A nanobody against the MinD protein of Bacilli

The binder covers a surface of loops and short helical stretches, where hydrophobic side chains lie among polar and charged ones. The target is the putative septum site-determining protein MinD from Bacilli. All structures and binding effects described here are computed, not measured.

Target sequence: MGKAYVITSGKGGVGKTTSSANIGTALAMLGKKVCLMDLDIGLRNLDVVLGLDNRIMYDIVDVATGRAKLAQALVKDKRFDDLLYLLPAAQNTDKTALNEEQVVQIVNELKPDFDYVLIDCPAGIEQGFMNAIAGADSAIICNDARNFSCSGC

Starting nanobody, numbered sequentially rather than by an antibody scheme: QVQLQESGGGVVGPGGSLRLACAFSGRTSGIYDVAWFRQTPGEERDFVAAIDWSDGSTSYGDFVEGRFTITRDNAKNTVNLQMNFLKPEDTADYYCAAQVYEDKYRYELYWGQGTQVTVSS

A model of the two together, with the target as the first chain:
């Protein structure tokens, strides 16, 4: 069973999404199967950072509401063979369309097939942040793109 | 490799109707979901509608509000979008996209070139 980590920032949002992408790609380079879950709606989403934005048909809200299967929404990063996948964030969906139970269920569906599930968390104390924490076993706290700390749940 | 070609765009008055078509050619085996998206300059693509190629089940974006209908014709390798009660805010480039199933967790996504819909008062 894989492990789920929420990736969050101690200060501001700068570097958090870049750090999520960097951690995910580094784990894939070490031969680990990784799913990046993007729960942050914004201009600098994981899909853009990874160059996968033209590969997206369905997002995490589509999965949560049953419009799409999880497998249809996952976007493979072909640079890493079968080792790195993105579950993209919703772009123009109400942030309240996704709840903590739905995130937990999606994470549990991913864990059998991935070594790591990395959850890119929105800044602040809002529903998206609570959703990200609900899905995680542990947290990775970024102070900048190269500094990490890990704490258990 | 599947190739997609949209047609049926044009100019229409408010409340009018248009029928968009998406024709598939090349490799059509493995087509799973077919969808329509729309985009205005400087904005993100909006999901319009999707249809399961095999069983015909459909889904729609919330802004559609029952005004559009997606259908498929497997024998002709086409998917159509019937657009009724068009509003000026429906003005956009409309793209069809197809998922082709390759294996678990790998659906390849192919896009058409788009067709312009303009709803002017």
């Amino acid at each position: 069973m894989g492990k789920a980590y929420v990736i969050t920032s101690g200060k501001g949002g700068v570097g958090k999404t870049t750090s999520s992408a960097n951690i995910g790609t580094a784990l894939a380079m070490l031969g680990k199967k990784v799913c990046l879950m993007d729960l942050d709606i914004g201009l600098r989403n994981l899909d853009v950072v990874l160059g996968l934005d033209n590969r997206i048909m369905y997002d995490i809200v589509d999965v949560a509401t049953g419009r799409a299967k999880l497998a249809q929404a996952l976007v493979k990063d072909k640079r890493f063979d079968d080792l790195l996948y993105l579950l993209p964030a919703a772009q123009n969906t109400d942030k309240t369309a996704l709840n903590e139970e739905q995130v937990v269920q999606i994470v549990n569906e991913l864990k059998p097939d991935f070594d790591y599930v990395l959850i890119d968390c929105p800044a602040g104390i809002e529903q998206g942040f609570m959703n990200a924490i609900a899905g995680a076993d542990s947290a990775i706290i970024c102070n900048d793109a190269r500094n990490f700390s890990c704490s258990g749940c | 490799q599947v190739q997609l070609q949209e047609s049926g765009g044009g100019v229409v008055g408010p409340g009018g109707s248009l029928r968009l078509a998406c024709a598939f050619s090349g490799r059509t085996s493995g087509i799973y979901d077919v969808a329509w998206f729309r985009q205005t300059p400087g904005e993100e693509r909006d999901f319009v509608a999707a249809i399961d190629w095999s069983d015909g089940s459909t889904s729609y974006g919330d802004f559609v509000e029952g005004r559009f209908t997606i259908t498929r014709d497997n024998a002709k390798n086409t998917v159509n979008l019937q657009m009724n009660f068009l509003k000026p805010e429906d003005t956009a480039d409309y793209y069809c996209a197809a998922q082709v199933y390759e294996d678990k967790y790998r659906y390849e996504l192919y896009w058409g070139q788009g067709t312009q819909v303009t709803v002017s008062s």

At the start, binder A35, F37, Q99 and L109 gather around target M57, while binder D33 and Q99 hydrogen-bond to target Q72. Further along CDR3, Y105 lies against target A71, L74, Y85, D113 and F114. Each variant is made from the template, the best design so far, and compared with it. Substitutions are always in the binder.

1. D52->N + Q99->H is predicted to diminish binding sharply, leaving no reliable pose. D52 in CDR2 has no stable target contact, whereas Q99 in CDR3 rests on target M57 and Y58 and hydrogen-bonds to Q72, including its backbone. A histidine ring may be unable to reproduce those bonds, but this pair does not separate the two substitutions.

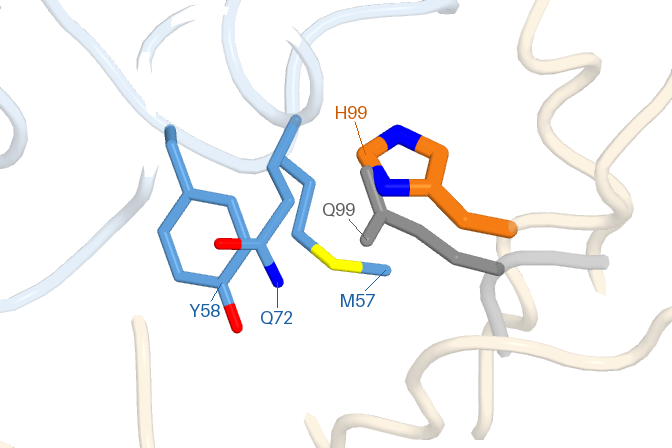
Q99->H beside target M57, Y58 and Q72, with the old side chain gray, the new one orange and target residues blue. Only one of the repeated predictions is pictured each time, with dashes for its possible hydrogen bonds; the text follows the consensus of the predictions, so the two can differ.

2. L109->Y ranks far worse. The CDR3 leucine fits against target R55, I56 and M57, but with tyrosine the complex cannot be modelled confidently. A large, rigid ring is probably too much for this space.

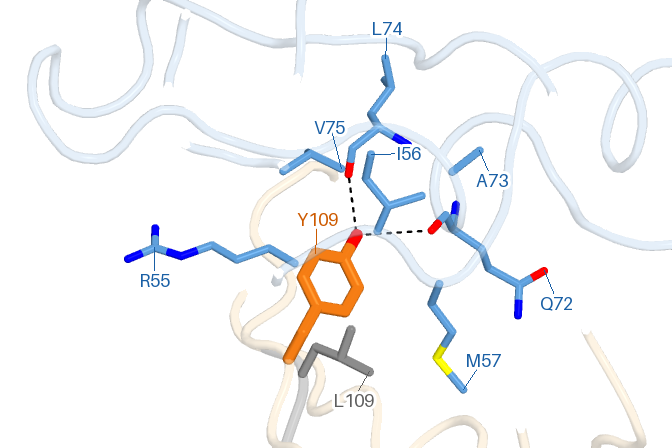
L109->Y near target R55, I56, M57 and Q72 through V75.

3. With A97->P + R106->N, both in CDR3, predicted binding is stronger. A97 only grazes target M57, while proline sits against it. R106 puts a positive charge beside target K76, and asparagine keeps that contact without the likely repulsion. Either could explain the gain, and both enter the template.

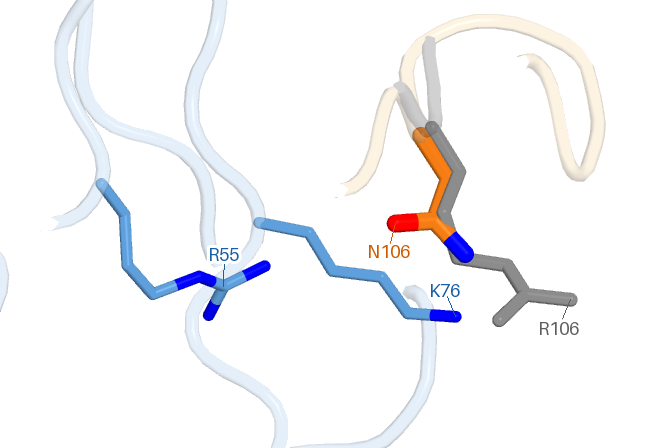
R106->N with target R55 and K76.

4. P97->A + Q99->N + L109->D scores below the template. A97 still touches target M57, and N99 retains the hydrogen bonds to Q72. D109 bonds to the M57 backbone but gives up leucine's contacts with R55 and I56, and binder W111 loses its bond to the target N54 backbone. Trading hydrophobic contact for a partly buried carboxylate is a plausible cost, though the other substitutions may contribute.

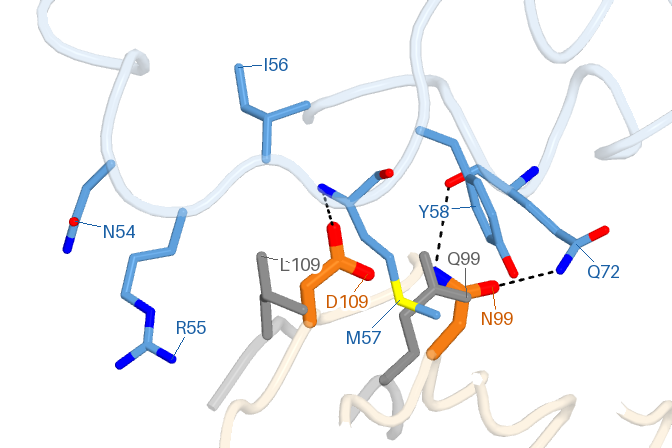
L109->D and Q99->N with target N54 through Y58 and Q72.

5. For D33->E + Q99->N + N106->R, predicted binding is greatly reduced, and no dependable pose emerges. D33 in CDR1 hydrogen-bonds to target Y58 and Q72, and a longer glutamate may overshoot them. N99 and R106 have each appeared in a well-defined complex, which casts suspicion on E33, although restoring the positive charge beside target K76 may add to the loss.

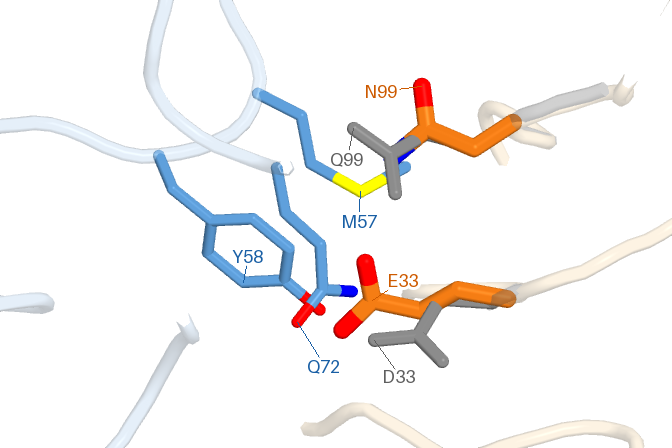
D33->E and Q99->N laid onto the template's pose, with target M57, Y58 and Q72.

6. D52->N on its own is predicted to boost binding, and it joins the template. Neither side chain makes a lasting contact with the target, so the contacts do not explain the gain. The result points to Q99->H as the likely problem in variant 1, albeit on an earlier template.

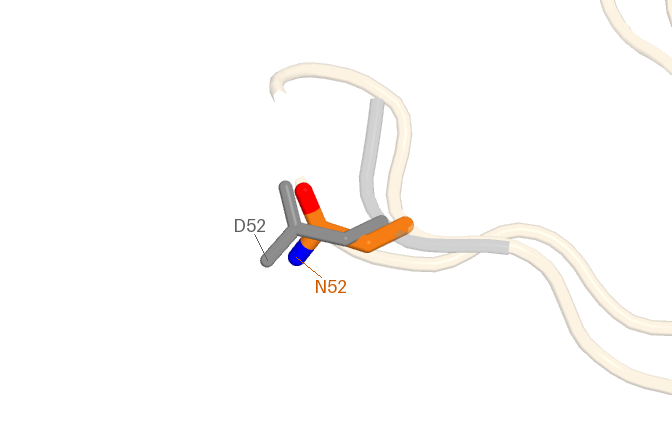
D52->N, with no target residue near enough to draw.

7. L109->K leaves predicted binding essentially unchanged. The flexible lysine stays against target R55 and M57, leaves I56, and reaches the backbone of Q72 and L74 with hydrogen bonds. Binder framework residue E44 gains contacts with target N92 and T93, while binder R45 and W111 lose their bonds to N54 and binder A35 leaves M57. Gains and losses appear to cancel, and the template keeps leucine.

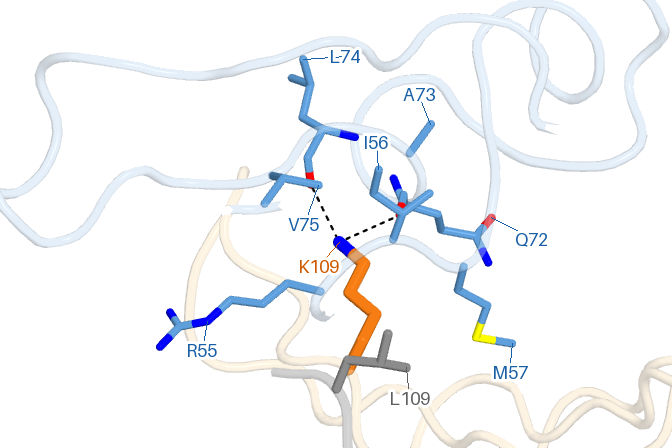
L109->K with target R55, I56, M57 and Q72 through V75.

8. S59->E ranks about level with the template and is not kept. Both side chains at this CDR2 position touch target R67, but the glutamate forms no salt bridge despite the opposite charges. Binder R45 also loses its bond to target N54.

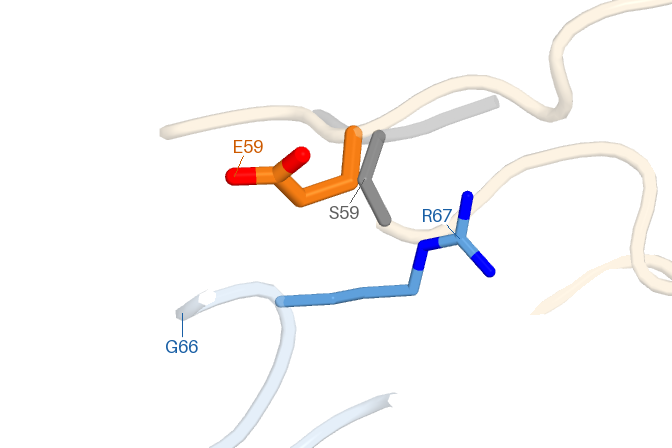
S59->E beside target G66 and R67.

9. Predicted binding is weaker with Y107->W + L109->M. In CDR3, tryptophan keeps tyrosine's contacts with target A71 and Q72 and adds a hydrogen bond to the A71 backbone, while methionine touches the same residues as leucine. Binder R45 loses its bond to target N54, but that also happens without penalty in variants 7 and 8. The contacts offer no clear explanation.

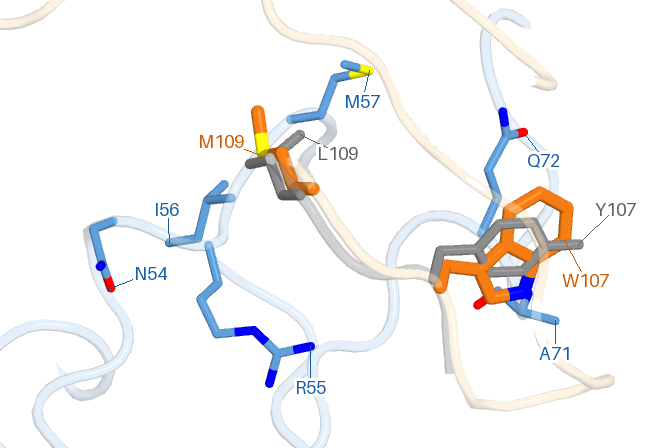
Y107->W and L109->M with target N54 through M57, A71 and Q72.

10. A35->I + Y107->G scores far below the template, with no trustworthy placement of the binder. A35 in CDR1 lies against target M57, where a branched isoleucine could crowd the interface. Glycine removes the ring covering target A71 and Q72 and may loosen CDR3. Either could be responsible.

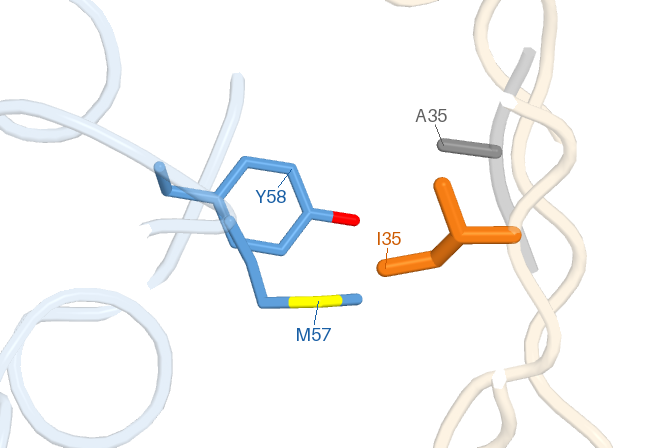
A35->I beside target M57 and Y58.

11. S54->K makes no appreciable difference to predicted binding. Neither serine nor lysine at this CDR2 position engages the target consistently, so the added charge presumably has no partner. Serine stays.

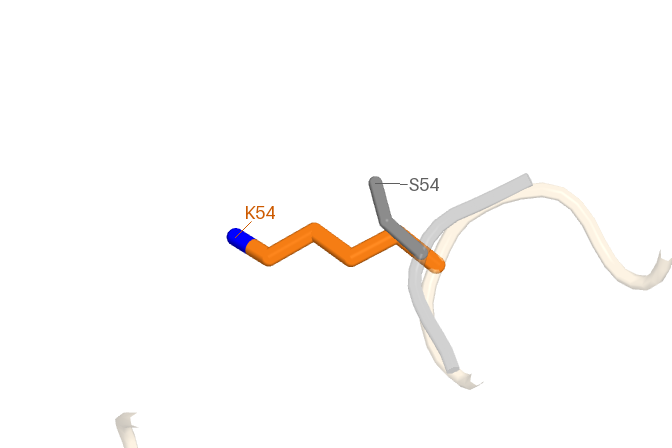
S54->K, with no target residue within drawing range.

12. Under Y32->R + D33->N, predicted binding is much weaker. Y32 in CDR1 hydrogen-bonds to target K69 and leans on Q72, whereas arginine holds neither, perhaps repelled by K69. N33 keeps the bond to Q72 but loses Y58, and binder Q99 also drops a bond to Q72. The polar network seems to depend on these CDR1 residues, though their shares cannot be separated.

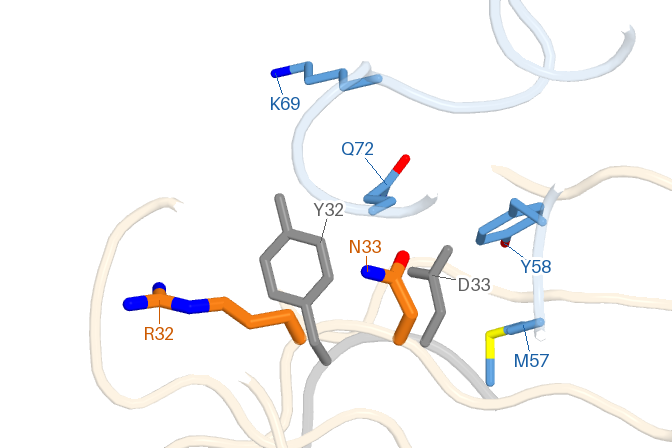
Y32->R and D33->N with target M57, Y58, K69 and Q72.

13. Q99->K is predicted to diminish binding greatly. Lysine still touches target M57 and bonds to the backbone of Q72 and L74, but it loses Y58 and the Q72 side chain. The pose shifts: binder D33 loses its bond to target Y58, binder N106 leaves target K76, and binder E44 approaches the like-charged target D53. An amide can both donate and accept hydrogen bonds, while lysine only donates, which may explain the poor fit.

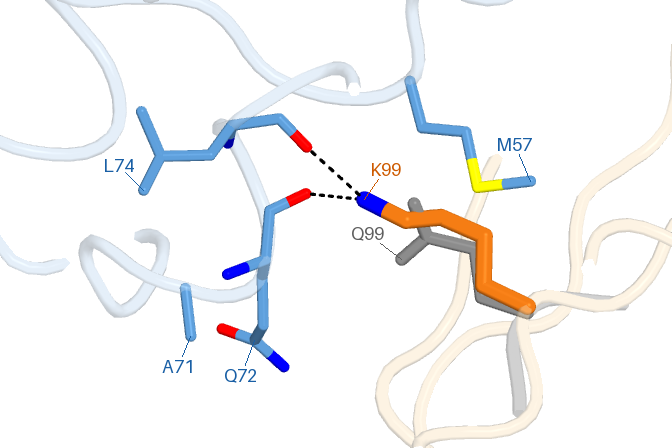
Q99->K with target M57, A71, Q72 and L74, the old binder laid onto the new pose.

14. With A98->V + Y105->W + L109->K, all in CDR3, predicted binding is improved, and all three enter the template. W105 keeps tyrosine's contacts, including the hydrogen bond to target D113, and extends to L70 and L110. K109 again bonds to the backbone of target Q72 and L74, while V98 loses alanine's marginal contact with M57. Since L109->K alone is neutral, fuller coverage of the hydrophobic patch by tryptophan is the likeliest cause, but no variant isolates it.

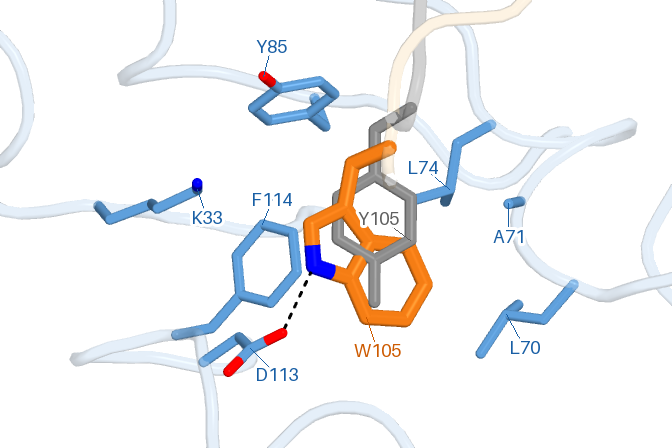
Y105->W among target K33, L70, A71, L74, Y85, D113 and F114.

15. Y107->H ranks worse. In this template, tyrosine hydrogen-bonds to target K69 and covers A71 and Q72. The smaller histidine holds only A71, adding a backbone-to-backbone bond, and binder Y32 also loses K69. New contacts, including a salt bridge from binder E102 to target K76, apparently do not compensate.

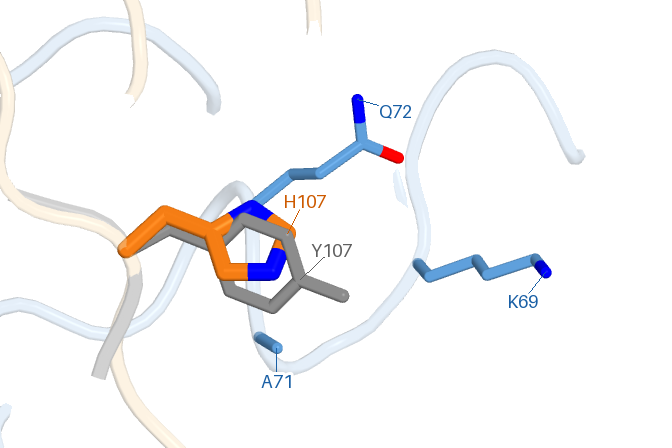
Y107->H with target K69, A71 and Q72.

The best design is variant 14, which carries D52->N + A97->P + A98->V + Y105->W + R106->N + L109->K. It ranks far better than the start, and its interface is predicted with confidence.

Final sequence: QVQLQESGGGVVGPGGSLRLACAFSGRTSGIYDVAWFRQTPGEERDFVAAINWSDGSTSYGDFVEGRFTITRDNAKNTVNLQMNFLKPEDTADYYCPVQVYEDKWNYEKYWGQGTQVTVSS

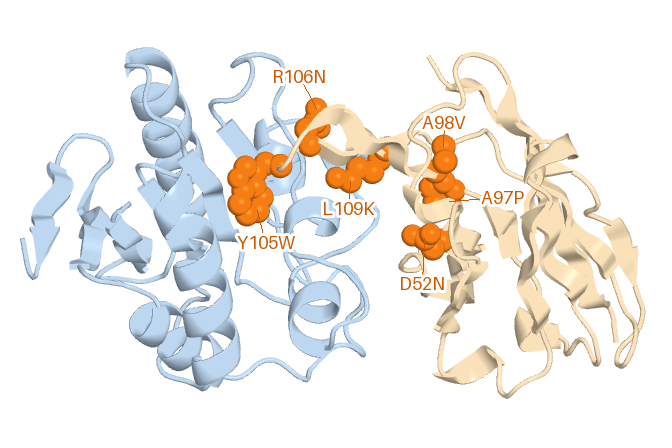
The final complex, with the target pale blue, the binder pale orange and side chains that differ from the start as orange spheres.

Against this target, the predictions favor close packing around M57, supplied by binder F37, P97, Q99, K109 and W111, next to a polar network on target Y58, K69 and Q72. That network is best served by glutamine at binder position 99, aspartate at 33 and tyrosines at 32 and 107. The hydrophobic patch around target L74 and F114 suits a large aromatic at binder position 105 that can also bond to D113. Nearby, the favored design has neutral N106 beside target K76 and salt bridges from binder K104 to target D113 and binder E108 to target K78. Binder position 109 accepts leucine or lysine, and asparagine is preferred at 52 for reasons the contacts do not show.

The clearest things to avoid are lysine at binder position 99, tyrosine at 109 and histidine at 107. Histidine at 99, aspartate at 109, added bulk at 35 and the other replacements tried at 32, 33 and 107 are also suspect, though they rank worse only in combinations. Adding charge at 54 or 59 brings no predicted benefit.